Engineer: What is the target?

Analyst: Subunit E of a bacterial NAD(P)H-dependent oxidoreductase, possibly just one domain of it. The site spans a helix near the N-terminus, its flanking loops and the end of a later helix.

Engineer: The target sequence is MSKQFSKEKMDEYEEILTHFPNKKAALLPTLRLVEEEFGYVDTEGCKLVADLLGLSPAYVYGVLTFYTHYNREWHGR

The starting binder, a nanobody, is QVQLVESGGGLVQAGGSLRLSCAASGITFSLSIMAWYRQDPGKQRALVARITRGGYTQYDDSVKGRFTISRDNAKNTVHLQMNSLKPEDTAVYYCNALDTEELARYWGQGTQVTVSS

Here is the predicted structure of the unmutated complex.
């Protein structure tokens, strides 16, 4: 079964979206919601975000990979 | 410029059915999350049903099995089929859109549903 947000997480997603100027700017905040809901972001989580925001899955994967690499380098982990 | 126009509300006896419709214009409908909310006097609007751009649906527990949300992206419409209606379903029902291209939320004017016992 594909991953889907609970009703409560969908409410949270909808509330925060209107605070961003475009869907690409909302991408990392939306991925954080996936991590909060499921504990991690995997392939199915990226597909969920791509569907929610109307972005390609490949684009979402690329941003996730860059974000996790960048975050590790900044924190020295 | 954005318009959400509800129709299909009215008075119906308990056990009956209604089909609400919402016609949307001025939004990127195929990229929008569509929903129906209800409002009781003195209360905040509450989610009844939601349908994502990909067709995933969510329902309030009180309406599961009785209501069905659907969308027609070709006609820019969303519907709520309301079956087995109860007096507790009496409320003003609002169409709601979250346009994920514009990142903006829009509301219709509402349609009254009244279920008599």
């Amino acid at each position: 079964m594909s991953k889907q947000f609970s009703k409560e997480k969908m409410d949270e997603y909808e509330e925060i979206l209107t605070h961003f100027p475009n869907k690409k700017a909302a991408l990392l905040p939306t991925l954080r919601l996936v991590e909060e809901e499921f504990g991690y972001v995997d392939t199915e989580g990226c597909k969920l975000v791509a569907d929610l925001l109307g972005l390609s899955p490949a684009y979402v994967y690329g941003v996730l990979t860059f974000y996790t690499h960048y975050n590790r380098e900044w924190h020295g982990r | 410029q954005v318009q959400l126009v509800e129709s299909g509300g009215g008075l119906v006896q308990a056990g009956g059915s209604l089909r609400l419709s919402c016609a949307a214009s001025g939004i990127t409908f195929s990229l929008s999350i569509m929903a129906w909310y209800r409002q009781d006097p003195g209360k905040q609007r509450a989610l009844v049903a939601r349908i994502t751009r990909g067709g995933y649906t969510q329902y309030d527990d009180s309406v599961k099995g009785r209501f069905t949300i659907s969308r027609d992206n070709a006609k820019n419409t969303v519907h709520l089929q309301m079956n087995s209606l109860k007096p507790e379903d009496t409320a003003v029902y609002y169409c709601n859109a979250l346009d994920t291209e514009e990142l903006a939320r829009y509301w219709g004017q509402g349609t009254q549903v009244t279920v008599s016992s």

How should I read the results?

Analyst: Numbering is sequential along each chain. All structures and outcomes are computed predictions, not measurements. Each mutant is compared with the parent, the best design so far.

Engineer: What does R50N/Q58Y do to the binder?

Analyst: It is predicted to weaken binding greatly, with no reliable pose. In the parent's CDR2, R50 forms salt bridges with target D11 and E14, while Q58 hydrogen-bonds to the backbone of target F5 and S6. Asparagine lacks the charge and tyrosine the amide, so either could be responsible.

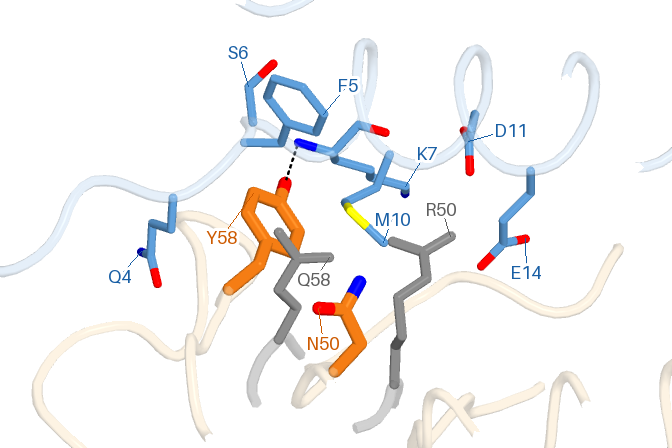
R50N/Q58Y near target F5, S6, D11 and E14, with old side chains gray, new ones orange and target residues blue. Dashes in these pictures mark polar contacts in a single prediction; the description keeps to bonds found in a majority of the models.

Engineer: And T100V, in CDR3?

Analyst: It is predicted to be beneficial and becomes the parent. Threonine only grazes the target, whereas valine rests against target L17 and L53. Replacing a hydroxyl with a methyl probably suits these hydrophobic neighbors.

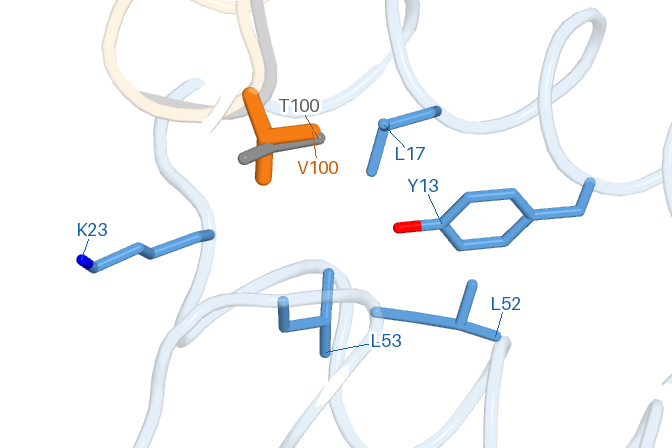
T100V near target L17 and L53.

Engineer: What about L31M/L98V?

Analyst: The pair outperforms in silico and is carried forward. M31, in CDR1, remains a glancing contact, and V98, in CDR3, keeps target E14 but loses L17. Binder I33 gains target M10 and binder L103 gains P21, while binder R53 loses some packing. The interface may settle better, but neither substitution can be credited alone.

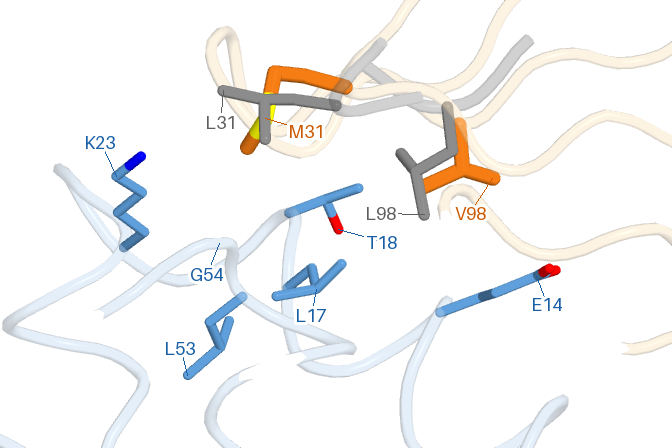
L31M/L98V near target E14, L17, L53 and G54.

Engineer: How does Y56H/Q58E fare in CDR2?

Analyst: The predicted effect is strongly negative, and the placement becomes uncertain. Binder Y56 lies against target Q4, and histidine offers a smaller, more polar ring. Glutamate lacks the hydrogen-bond donor of Q58. Either could matter.

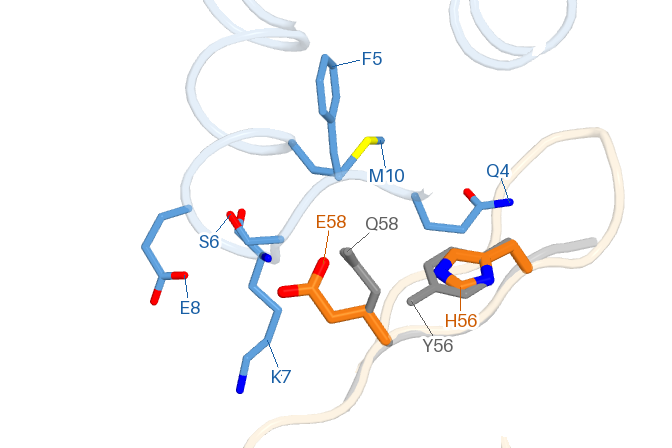
Y56H/Q58E laid onto the parent's pose, near target Q4, F5 and S6.

Engineer: What happens with L103K, in CDR3?

Analyst: It is predicted to weaken binding. Lysine keeps target L17, P21 and N22 and hydrogen-bonds to the P21 backbone, but loses F20, and binder I33 loses target M10. A long, charged side chain may fit poorly against this loop.

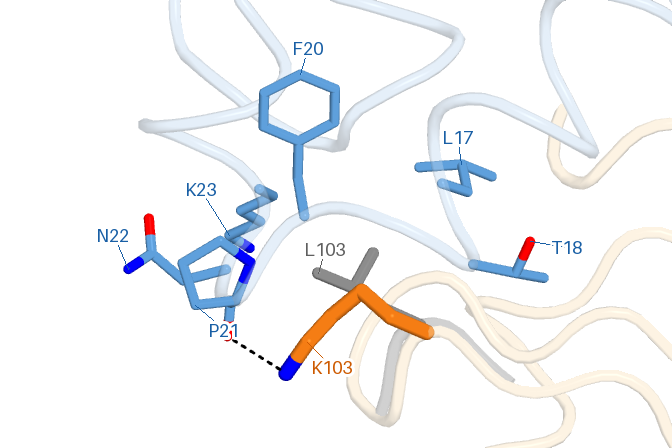
L103K near target L17, F20, P21 and N22.

Engineer: And Y56N/Q58D?

Analyst: It underperforms badly in silico, without a dependable pose. Asparagine removes the ring beside target Q4, and the shorter, acidic aspartate is unlikely to reproduce glutamine's bonds to the target backbone. Their effects cannot be separated.

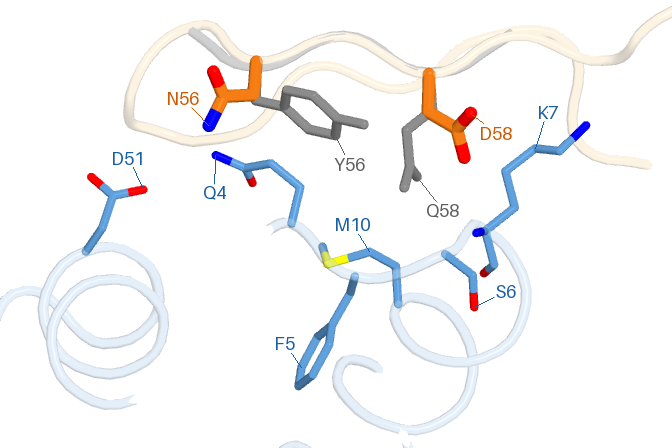
Y56N/Q58D laid onto the parent's pose, near target Q4, F5 and S6.

Engineer: What of R50W/L103H?

Analyst: It is predicted to be highly deleterious, and no clear binding mode emerges. Tryptophan cannot form arginine's salt bridges with target D11 and E14, while histidine puts a polar ring where leucine meets target L17 and F20. Both may contribute.

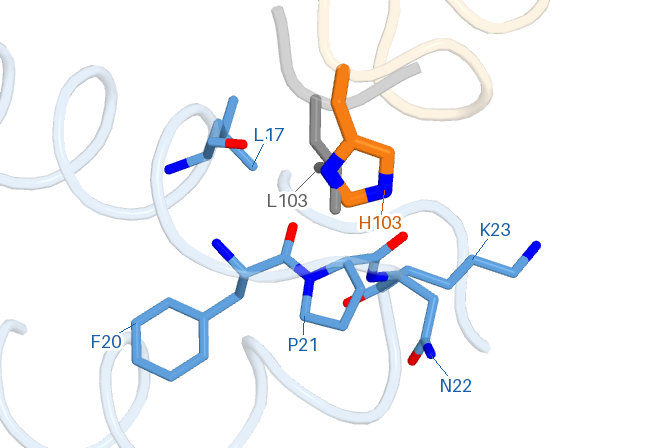
L103H near target L17, F20, P21 and N22.

Engineer: How about V98R?

Analyst: Predicted binding weakens sharply, leaving no trustworthy pose. Valine sits against target E14, which might seem to invite a positive charge. But binder R50 and R105 already pair with that glutamate, so another arginine may crowd and repel them.

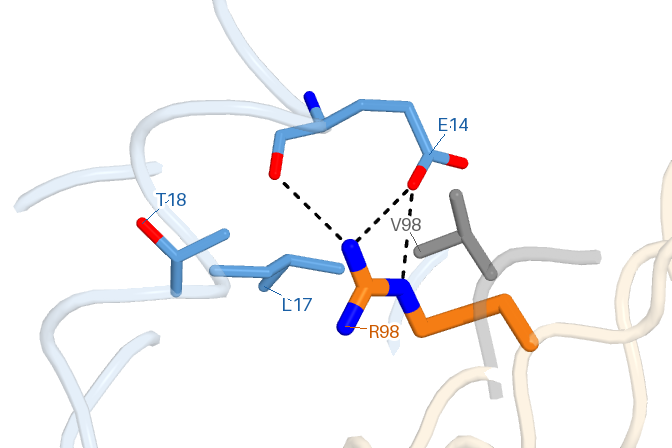
V98R near target E14, L17 and T18.

Engineer: What does Y56T do?

Analyst: The predicted effect is strongly negative, again with uncertain placement. Threonine retains a hydroxyl but lacks the broad ring that covers target Q4. That contact seems more important than it looks.

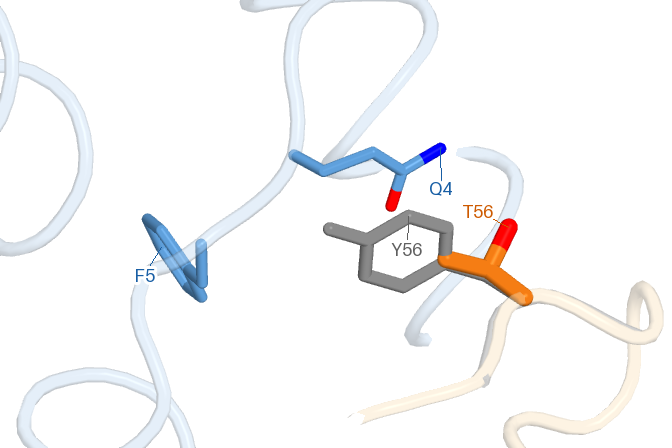
Y56T laid onto the parent's pose, near target Q4 and F5.

Engineer: And M31Y?

Analyst: It underperforms by a wide margin in silico. Tyrosine still brushes target K23 and G54, but no longer L53. Binder I33 loses target M10, and binder Q58 loses its bond to the target S6 backbone. The rigid ring may nudge the nanobody out of position.

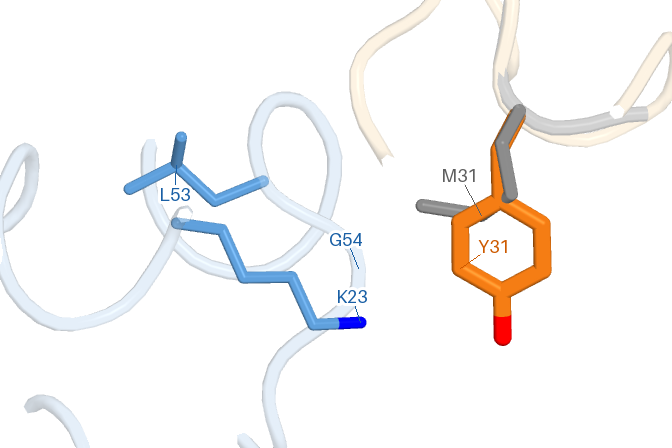
M31Y near target K23, L53 and G54.

Engineer: What comes of R50V/E101Y?

Analyst: It is predicted to weaken binding severely, and the pose is unresolved. Both substitutions remove charge pairing: binder R50 with target D11 and E14, and CDR3's E101 with target K23. How much each costs is unclear.

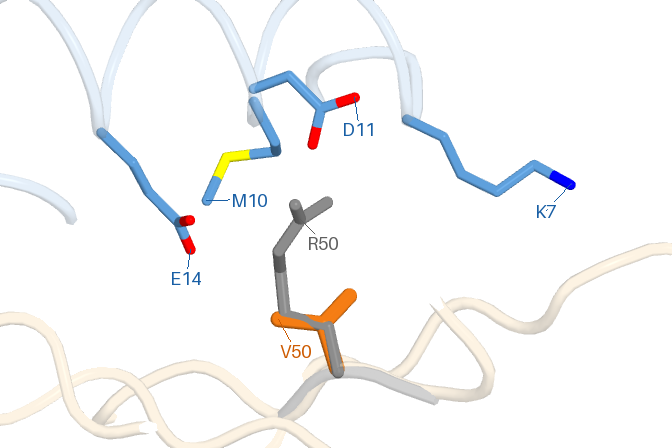
R50V laid onto the parent's pose, near target M10, D11 and E14.

Engineer: How does L103T compare?

Analyst: It is predicted to strengthen binding and becomes the parent. Threonine keeps target L17 and N22, gives up packing against F20 and P21, and hydrogen-bonds to the F20 backbone. Binder M31, V100 and E101 gain packing against target G54, L17 and K23 respectively, although binder R53 loses its salt bridge with target D51. A compact polar residue probably lets the loops sit closer.

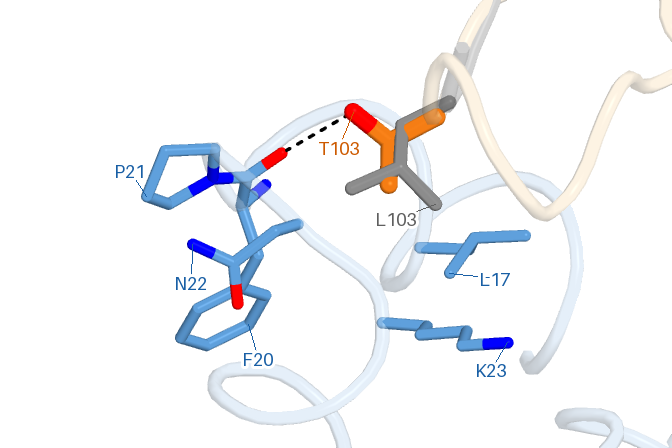
L103T near target L17, F20, P21 and N22.

Engineer: And T103H?

Analyst: The predicted effect is negative. Histidine hydrogen-bonds to the backbone of target L17, F20 and K23, but binder E101 loses its packing against K23. The added bonds may not repay the cost of accommodating a ring.

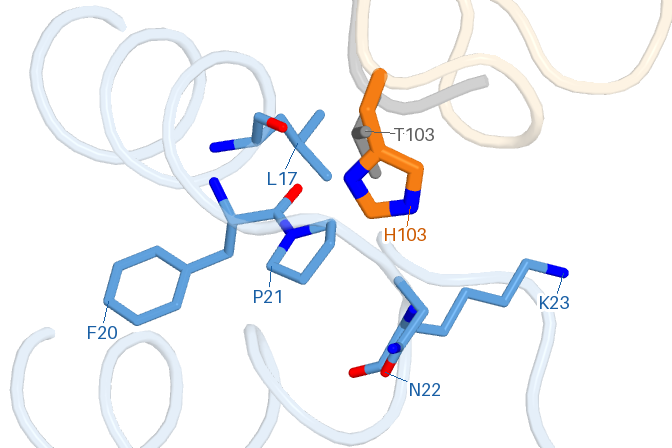
T103H near target L17, F20 and K23.

Engineer: What about Y56F?

Analyst: It is predicted to be neutral, so the parent keeps tyrosine. Phenylalanine lies against target Q4 too. Taken with Y56T, this suggests that the ring matters and the hydroxyl is dispensable.

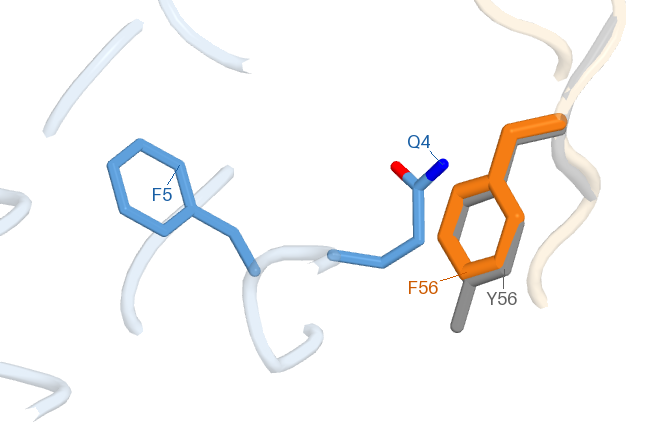
Y56F near target Q4 and F5.

Engineer: What happens with T103Y?

Analyst: It is predicted to be strongly deleterious. Tyrosine meets target P21 and N22 and bonds to the K23 backbone, but loses L17 and the F20 bond. Binder M31 and E101 also lose packing. The ring is probably too large for this spot.

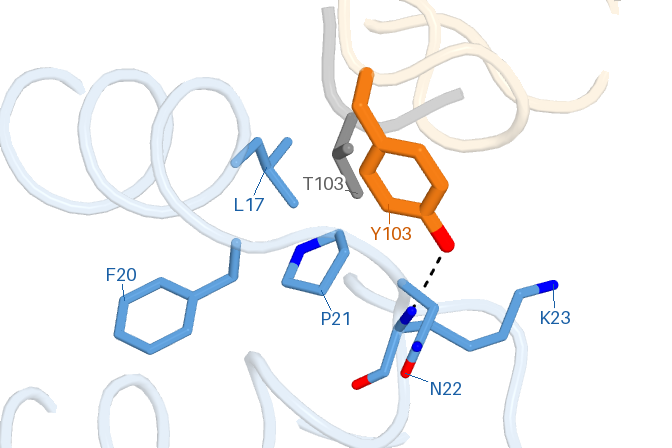
T103Y near target L17, F20, P21, N22 and K23.

Engineer: And V98Y/V100M?

Analyst: It greatly underperforms in silico, with no convincing pose. The parent's valines sit against target E14, L17 and L53. Enlarging both may overfill that space, though neither substitution is isolated.

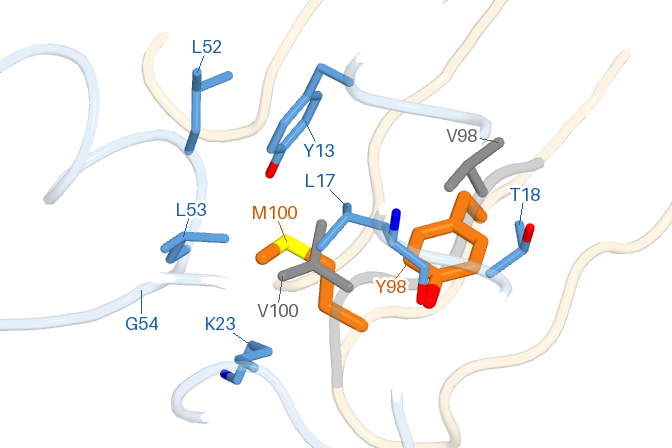
V98Y/V100M near target L17, T18 and L53.

Engineer: What does I33Y/T103S do?

Analyst: It is predicted to weaken binding greatly. The pose shifts, neither new residue holds a consistent target contact, and binder D61 loses its salt bridge with target K7. Tyrosine may be too bulky where I33 nestles against target M10, Y13 and E14, but serine's missing methyl could also matter.

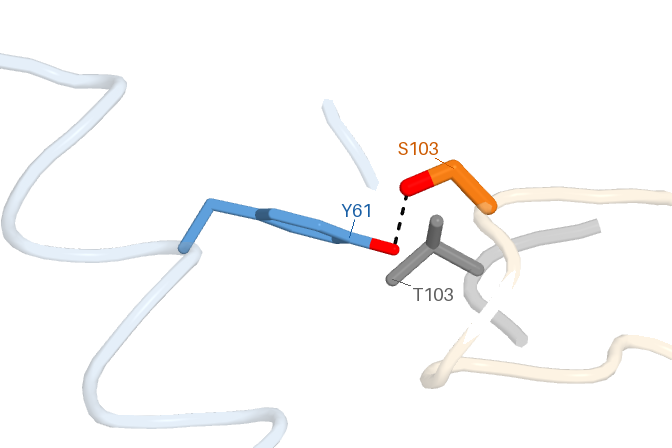
T103S with the parent laid onto the new pose, showing target Y61.

Engineer: Which design is best overall?

Analyst: The one carrying L31M/L98V/T100V/L103T. It far outperforms the start in silico, and its interface is predicted with confidence.

Its sequence is QVQLVESGGGLVQAGGSLRLSCAASGITFSMSIMAWYRQDPGKQRALVARITRGGYTQYDDSVKGRFTISRDNAKNTVHLQMNSLKPEDTAVYYCNAVDVEETARYWGQGTQVTVSS

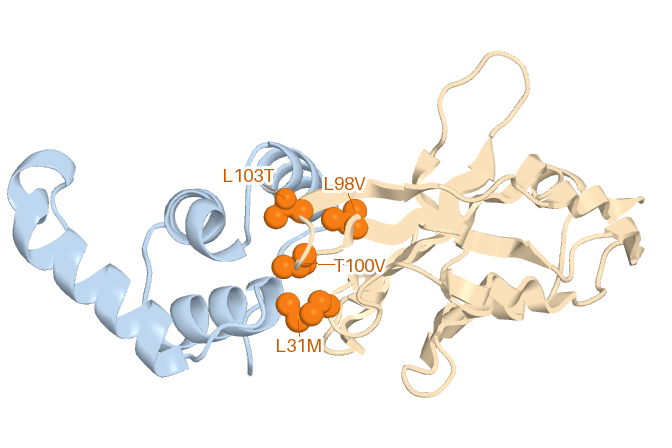
The final complex, with the target pale blue, the binder pale orange and side chains that differ from the start as orange spheres.

Engineer: So what does this target want from a binder?

Analyst: The predictions favor compact CDR3 side chains: valine at 100 against target L17 and L53, and threonine at 103 beside the target F20 backbone. They also favor an aromatic ring at binder 56 against target Q4. Binder V98 and M31 are supported only as a pair.

The modelled interface also rests on complementary charges: binder R50 with target D11 and E14, R105 with E14, E101 with K23, and D61 with K7. Binder Q58 and R53 bond to the target backbone, and I33 supplies hydrophobic packing. These seem worth keeping, though none is changed alone.

The predictions argue against tyrosine at binder 31, arginine at 98, threonine at 56, and lysine or rings at 103, even when those bring extra hydrogen bonds.